A nanobody against a PAS domain

How does a protein take hold of a surface where acidic side chains sit right beside greasy ones? Carboxylates are costly to pull out of water unless they are given partners, while leucines and isoleucines favor nonpolar cover. That was the problem posed by this site on a PAS domain-containing protein from an Actinomycetes bacterium. All the structures and effects that follow came from a structural model, so they are plausible predictions that no measurement has confirmed.

The target sequence: MSNLATPAFLVGLDGTLVFYNEAAAELLGVGFEEAGPMAAEEWAGRFDPVGIEGEDVPLDELPLGIALIEGRPAHRALRIRAATGEVQTIEATAFPIVGHEGRSGAIAIFWSVAS

The starting nanobody: QVQLQESGGGLVAAGGSLRLSCAASGNTNGIRVMGWYRQAPGKERELVASISLFGITNYADSVKGRFTISRDNAKNTVYLAMASLKPEDTAVYYCAANVKSVRDYYTVREEDYNYWGQGTQVTVSS

Modelled complex:
């Protein structure tokens, strides 16, 4: 995962970011080895995600939120703020992760698109 | 089609502690917020505490510092740890669950809760 070109998040059942790759670290401004796990309100606050037209998107309507809450894959275009302050248009796709004893979290991948 | 089952109520002396549990069953996908309300005789039902799937909590001022809400997302179970209980905490405590998107997890209103338990009596003797 750390050599992937595409930013990726791995979250636990409460939305805590339990791992992210180096591509995602560039957007967050800090590597996972340094920052460690990050609560959902923290990573959402850093990215400040909104819809393409600037509309508010609550945590439970983000792809990761839908995957965690509804247990299904989800995809959405969003605008986010990188750690540099740059606003980017991204597409994000998330999937629930199912382990031996049921759902154990979710993974999201996301990538920049032309703005 | 969510069923909520409270447990842990009972009689306790003032200053004592209790822990309430509420297990959700049925089609539990989509549960966003779970919470506890209480209703004392002759009073309106009031929020005690709520917690989102993401761990965002809200407490009534009257219980802050004494009550703690927590949630086990794998078990779809919410808990209310009650400490330093007072006679005015005497009430029927109801578990509630919200399955619709809300504007603000910090201020989920009573009418936004879609499912309710049968209630469990908590009685605090002086």
């Amino acid at each position: 995962m750390s050599n992937l070109a595409t930013p990726a998040f791995l979250v636990g059942l409460d939305g805590t970011l339990v791992f992210y790759n180096e591509a995602a670290a560039e957007l967050l401004g800090v590597g996972f080895e340094e920052a460690g796990p990050m609560a959902a309100e923290e990573w959402a606050g850093r990215f400040d995600p909104v819809g393409i037209e600037g509309e508010d998107v609550p945590l439970d309507e983000l792809p990761l939120g839908i995957a965690l809450i509804e247990g299904r894959p989800a995809h959405r275009a969003l605008r986010i703020r990188a750690a540099t302050g740059e606003v980017q248009t991204i597409e994000a796709t998330a999937f629930p992760i199912v382990g031996h004893e049921g759902r154990s979290g979710a993974i999201a991948i996301f990538w920049s698109v032309a703005s | 089609q969510v069923q909520l089952q409270e447990s842990g109520g009972g009689l306790v002396a003032a200053g004592g502690s209790l822990r309430l549990s509420c297990a959700a069953s049925g089609n539990t996908n989509g549960i966003r917020v779970m919470g506890w309300y209480r209703q004392a005789p002759g009073k309106e039902r009031e929020l005690v505490a709520s917690i989102s799937l993401f761990g965002i909590t809200n407490y009534a001022d009257s219980v802050k510092g004494r009550f703690t809400i927590s949630r086990d997302n794998a078990k779809n179970t919410v808990y209310l740890a009650m400490a330093s209980l007072k006679p005015e905490d005497t009430a029927v405590y109801y578990c509630a669950a919200n399955v619709k998107s809300v504007r603000d997890y910090y201020t989920v209103r009573e009418e936004d809760y879609n499912y309710w338990g049968q209630g469990t009596q908590v009685t605090v003797s002086s």

Residues are numbered sequentially along each chain, without an antibody numbering scheme. Every substitution was made in the binder, on the best design so far, called the running best.

Trial 1 changed arginine 32 to histidine in CDR1, and serine 101 to tyrosine and tyrosine 105 to isoleucine in CDR3. Arg32 had lain against the target's Asp60 and Ile69 and formed salt bridges with Asp60 and Glu70. Ser101 had hydrogen-bonded to Asp60 and Glu61, and Tyr105 to Asp60. The combination was expected to reduce affinity sharply, and the model could not place the variant reliably. Disturbing three partners of one aspartate was probably costly, though no single substitution could be blamed.

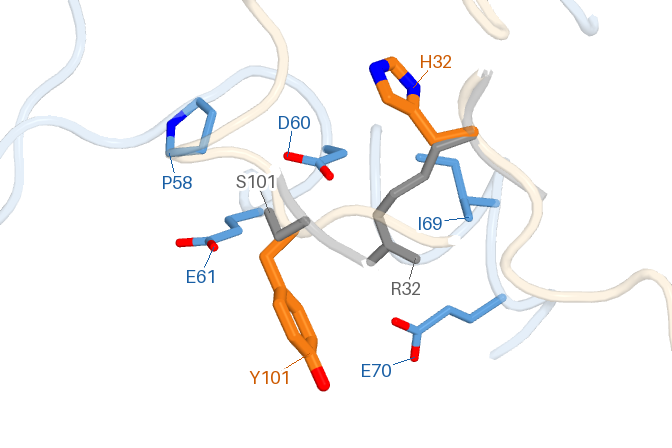
Serine 101 to tyrosine and arginine 32 to histidine, overlaid on the earlier pose near Asp60, Glu61 and Glu70, with old side chains gray, new ones orange and target residues blue. Here and below, any dashes link polar atoms that lie close in one sampled model; the text follows the consensus of the predictions, so the two can differ.

Trial 2 changed phenylalanine 54 to valine in CDR2. The ring had rested among the target's Ala40, Leu59, Asp60 and Ile69. A large reduction in affinity was expected, and no dependable binding arrangement emerged. Valine was presumably too small to span this mostly nonpolar patch.

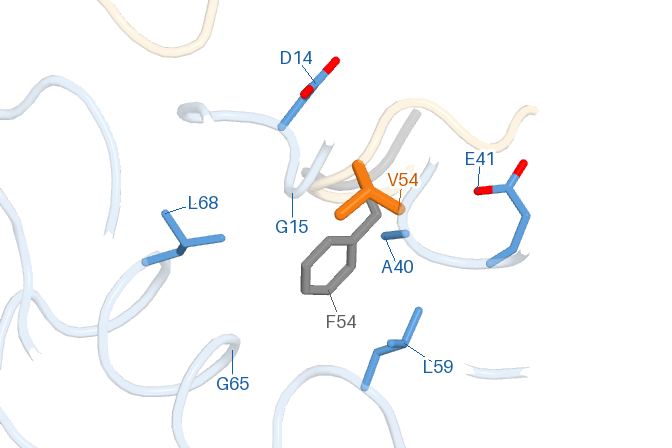
Phenylalanine 54 to valine, overlaid on the earlier pose near the target's Ala40, Leu59 and Leu68.

Trial 3 changed serine 101 to glycine, removing the residue that hydrogen-bonded to the target's Asp60 and Glu61. This was expected to reduce affinity. Glycine made no lasting contact, so the lost bonds were a likely cause, perhaps along with a floppier loop.

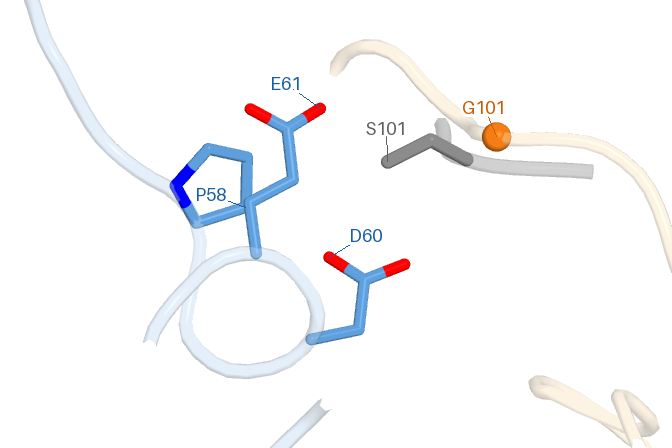
Serine 101 to glycine, with the target's Pro58, Asp60 and Glu61.

Trial 4 changed phenylalanine 54 to isoleucine, at the contact with the target's Ala40, Leu59, Asp60 and Ile69. Predicted affinity fell steeply, and the complex was left uncertain. Isoleucine is larger than valine, but both branch close to the backbone and may have lacked the reach of the ring.

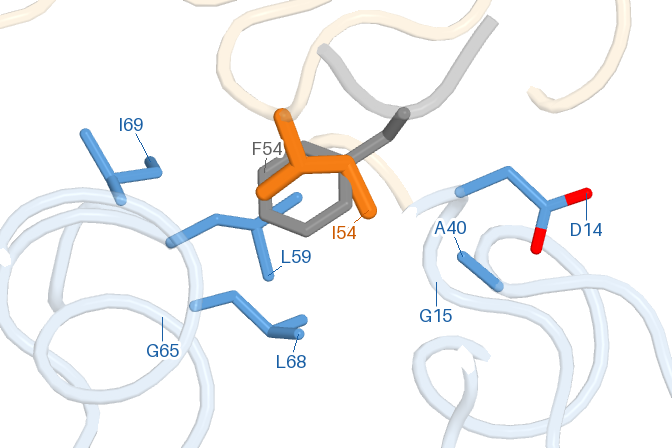
Phenylalanine 54 to isoleucine, with the target's Ala40, Leu59 and Ile69.

Trial 5 changed glycine 30 to asparagine, serine 101 to aspartate and tyrosine 105 to glutamate. Gly30, in CDR1, had shared a backbone-to-backbone hydrogen bond with the target's Ile69. The other two had bonded to Asp60, and Ser101 to Glu61 as well. Together they were expected to reduce affinity greatly, with no trustworthy pose. Repulsion between the new carboxylates and those of the target was a reasonable explanation, although the glycine replacement may have contributed.

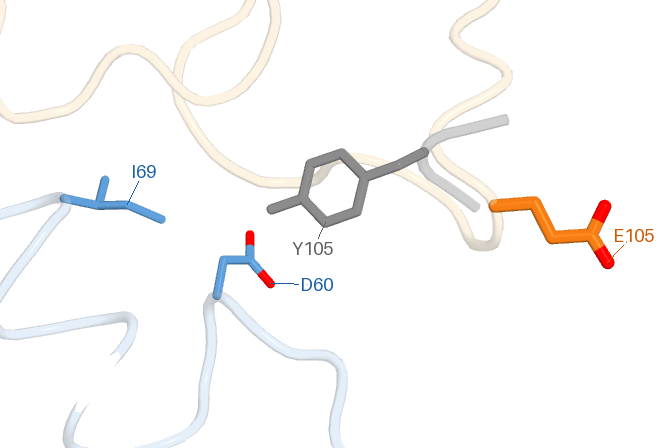
Tyrosine 105 to glutamate, overlaid on the earlier pose beside the target's Asp60 and Ile69.

Trial 6 changed phenylalanine 54 to leucine, whose branch lies farther from the backbone, facing the target's Ala40, Leu59, Asp60 and Ile69. It too was expected to reduce affinity severely and gave no convincing complex. Since valine, isoleucine and leucine fared alike, greasiness alone seemed insufficient. The patch probably needed the size and flat face of the ring.

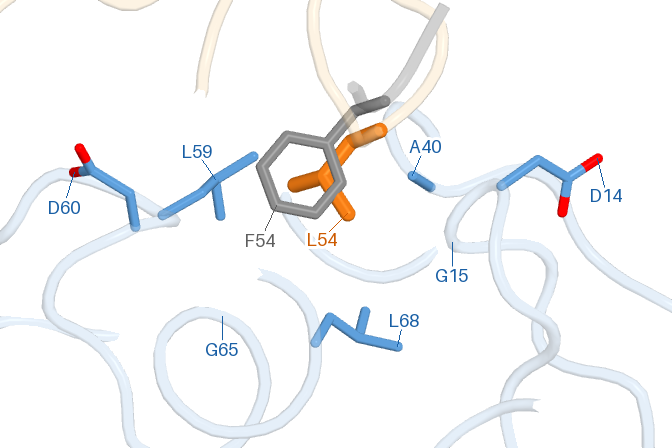
Phenylalanine 54 to leucine, with the target's Ala40, Leu59 and Leu68.

Trial 7 changed leucine 53 to phenylalanine in CDR2, where the leucine had leaned on the target's Leu68 and Ile69. This was expected to enhance affinity, and the variant became the running best. Phe53 kept both partners, while the binder's Asn29 gained packing against Glu70. The broader ring likely covered the two nonpolar side chains more fully.

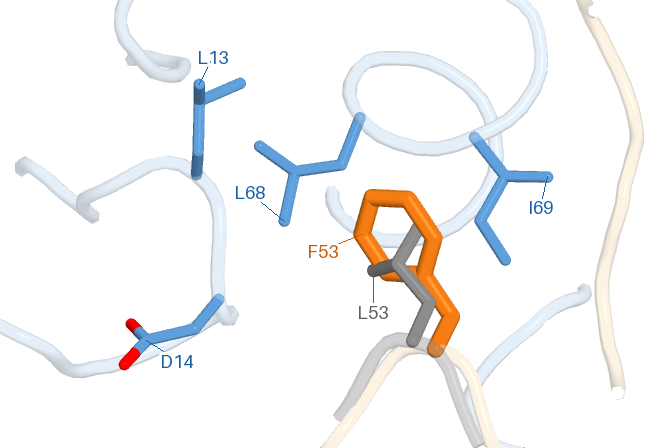
Leucine 53 to phenylalanine, with the target's Leu13, Leu68 and Ile69.

Trial 8 changed valine 102 to proline in CDR3. The valine had only grazed the target's Pro58 and Asp60. Affinity was expected to stay about the same, and the substitution was not kept. Proline just brushed Asp60, suggesting a peripheral position with little to gain or lose.

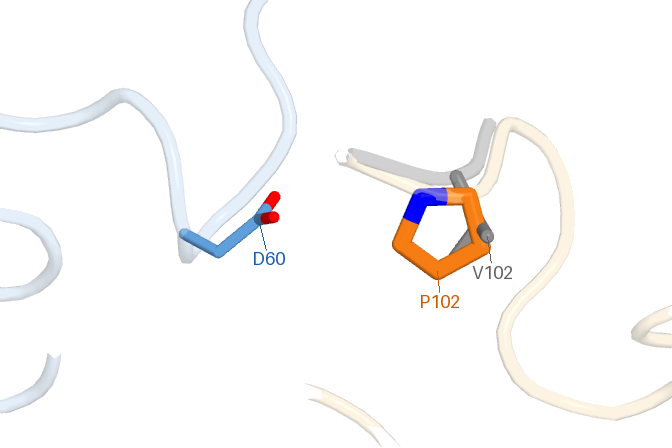
Valine 102 to proline, beside the target's Asp60.

Trial 9 changed asparagine 29 to isoleucine in CDR1 and tyrosine 105 to phenylalanine. Asn29 had packed against the target's Glu70 and hydrogen-bonded to Arg103, while Tyr105 by now made only glancing contact with Leu59 and Asp60. Enhanced affinity was expected, and both were carried forward. Ile29 stayed against Glu70 without the bond to Arg103, Phe105 settled against Asp60, and the binder's framework residue Asn73 gained packing on Leu13. Even acidic side chains have carbon stems, and covering these may have been worth more than the lost bond. The credit could not be divided between the two substitutions.

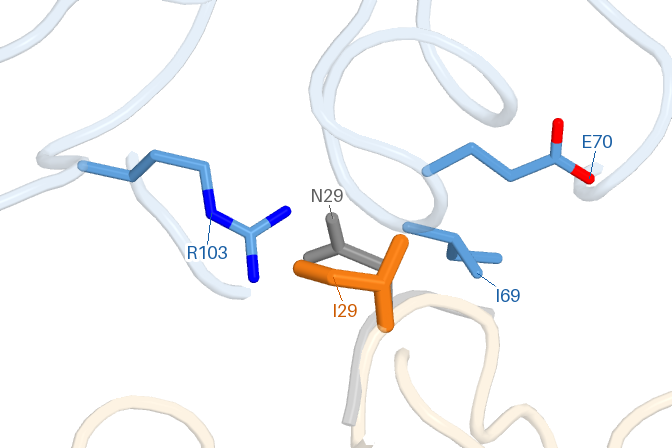
Asparagine 29 to isoleucine, with the target's Ile69, Glu70 and Arg103.

Trial 10 changed glycine 30 to leucine and serine 101 to tyrosine. Gly30 had held the backbone bond to the target's Ile69, and Ser101 had bonded to Asp60 and Glu61 while resting against the latter. The pair was expected to reduce affinity drastically, and the model found no reliable placement. Either larger side chain could have crowded a close approach.

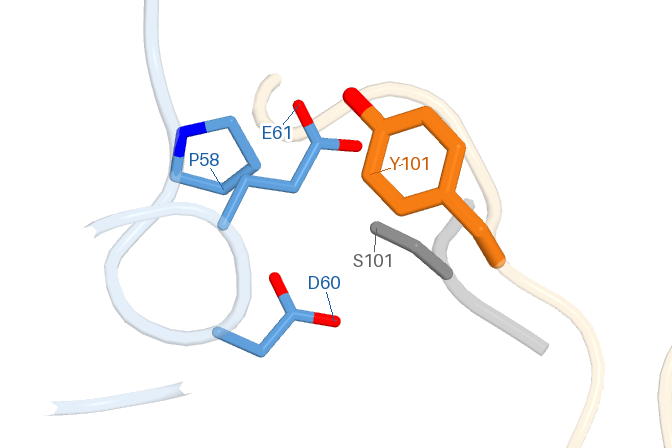
Serine 101 to tyrosine, overlaid on the earlier pose near the target's Pro58, Asp60 and Glu61.

Trial 11 changed valine 102 to alanine, threonine 107 to asparagine and asparagine 114 to aspartate, all in CDR3. None of the old residues was in steady contact with the target. The set was expected to enhance affinity and gave a new running best. The new residues made no steady contact either, but their neighbors changed partners. The binder's Phe105 and Tyr106 gained packing on the target's Pro58, and Tyr106 hydrogen-bonded to the backbone of Leu59, while Ser101 let go of Asp60 and Glu61. The loop had apparently reseated itself in a way that made the serine's bonds dispensable, though the contacts did not reveal which substitution was responsible.

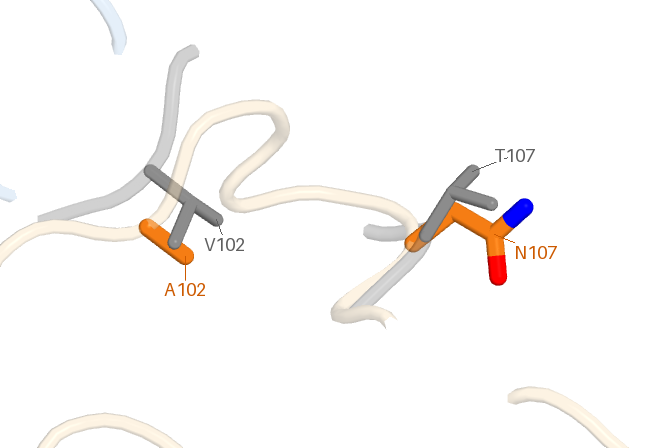
Valine 102 to alanine and threonine 107 to asparagine, with no target residue near enough to be drawn.

Trial 12 changed phenylalanine 105 to aspartate and tyrosine 106 to valine. Both rings had lain on the target's Pro58, with Phe105 also against Asp60 and Tyr106 bonded to the Leu59 backbone. Reduced affinity was expected, and the running best stood. Asp105 put a negative charge close to Asp60, and Val106 had no lasting partner. The binder's Arg32 also lost its packing on Asp60 and its salt bridge to Glu70. Repulsion and lost aromatic cover probably both played a part.

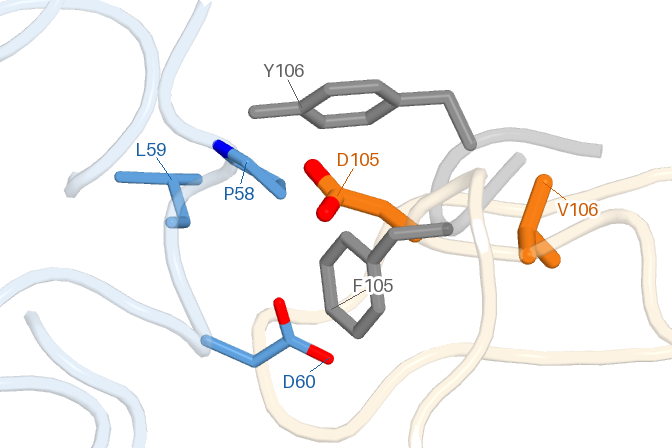
Phenylalanine 105 to aspartate and tyrosine 106 to valine, with the target's Pro58, Leu59 and Asp60.

Trial 13 changed phenylalanine 53 to lysine. At this stage the ring touched the target's Leu13, Leu68 and Ile69. The substitution was expected to reduce affinity heavily, and no credible complex formed in the model. Although the wider site was acidic, these immediate neighbors were nonpolar and likely offered a charged amine nothing in exchange for its water.

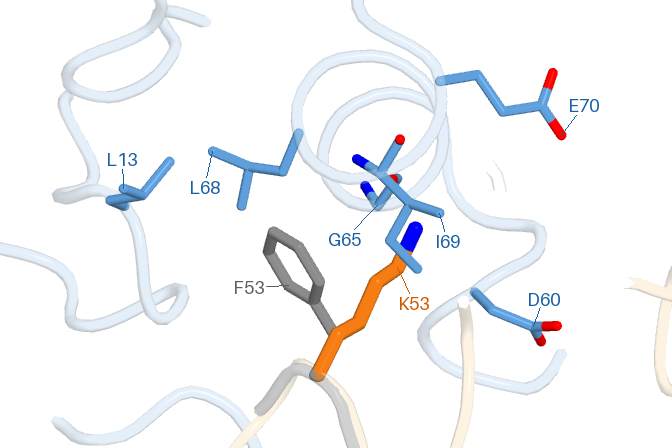
Phenylalanine 53 to lysine, overlaid on the earlier pose near the target's Leu13, Leu68 and Ile69.

Trial 14 changed isoleucine 29 to asparagine and phenylalanine 105 to tyrosine, restoring two starting residues. Ile29 had rested on the target's Glu70, and Phe105 on Pro58 and Asp60. The reversal was expected to reduce affinity and was set aside. Asn29 regained its bond to Arg103, and the binder's Phe54 picked up Leu68. However, Tyr105 touched only Asp60, and Tyr106 lost both Pro58 and Leu59. In agreement with trial 9, the less polar pair seemed preferable, here perhaps because it kept CDR3 seated.

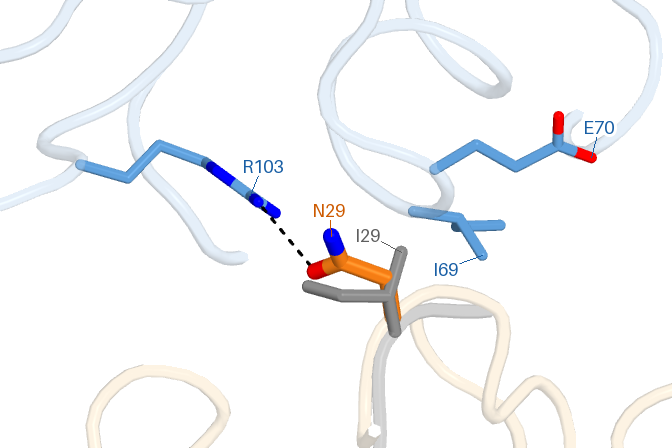
Isoleucine 29 to asparagine, with the target's Ile69, Glu70 and Arg103.

Trial 15 changed phenylalanine 53 to tyrosine and phenylalanine 105 to methionine. The first ring had covered the target's Leu13, Leu68 and Ile69, and the second Pro58 and Asp60. The expectation was a large reduction in affinity. Tyr53 kept all three partners and added a hydrogen bond to the Leu13 backbone, while the binder's Arg32 gained one to the Asp60 backbone and Phe54 reached Leu68. But Met105 touched only Asp60, Tyr106 came off Pro58, and Asn73 stopped packing on Leu13. Lost packing may have outweighed the new bonds, though the contacts did not fully explain so large a drop, and neither substitution was tested alone.

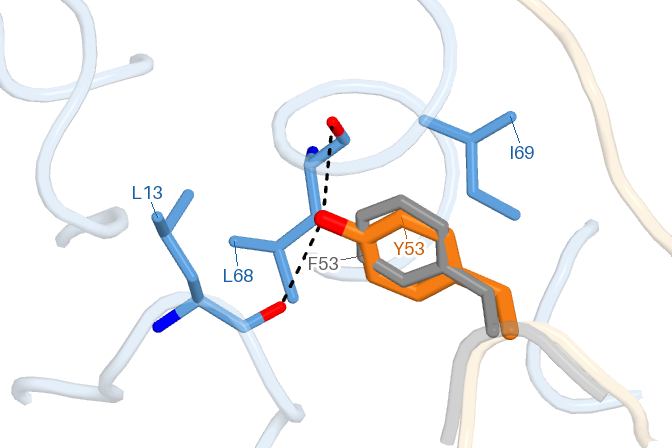
Phenylalanine 53 to tyrosine, with the target's Leu13, Leu68 and Ile69.

The best design overall was therefore that of trial 11, carrying Ile29, Phe53, Ala102, Phe105, Asn107 and Asp114. Its interface was modelled with confidence, and it was expected to have much higher affinity than the starting nanobody.

Its sequence: QVQLQESGGGLVAAGGSLRLSCAASGNTIGIRVMGWYRQAPGKERELVASISFFGITNYADSVKGRFTISRDNAKNTVYLAMASLKPEDTAVYYCAANVKSARDFYNVREEDYDYWGQGTQVTVSS

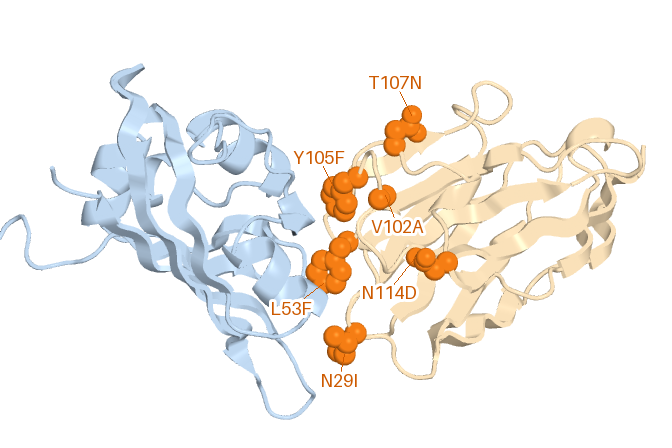
The whole final complex, with the target pale blue, the binder pale orange and side chains that differ from the start shown as orange spheres.

What, then, did this target want from a binder? The predictions favored a pair of phenylalanines in CDR2, with Phe53 over the target's Leu13, Leu68 and Ile69, and Phe54 against Gly15, Ala40, Leu59, Gly65 and Ile69. They favored a second aromatic pair, Phe105 and Tyr106, over Pro58, with the tyrosine bonded to the Leu59 backbone. Arg32 supplied positive charge for Asp60 and Glu70, and Gly30 bonded to the Ile69 backbone, although neither was varied alone. At the edges, the binder's Ile29, Ile56 and Asn73 packed on Glu70, Glu41 and Leu13, respectively.

The predictions argued against smaller aliphatic residues at binder position 54 and lysine at 53. Less directly, because these came in combinations, they disfavored acids facing the target's Asp60 and larger side chains at binder positions 30 and 101. Overall, they favored well-fitted aromatic packing over simply adding hydrogen bonds, together with attention to the CDR3 residues that may position those rings without touching the target themselves.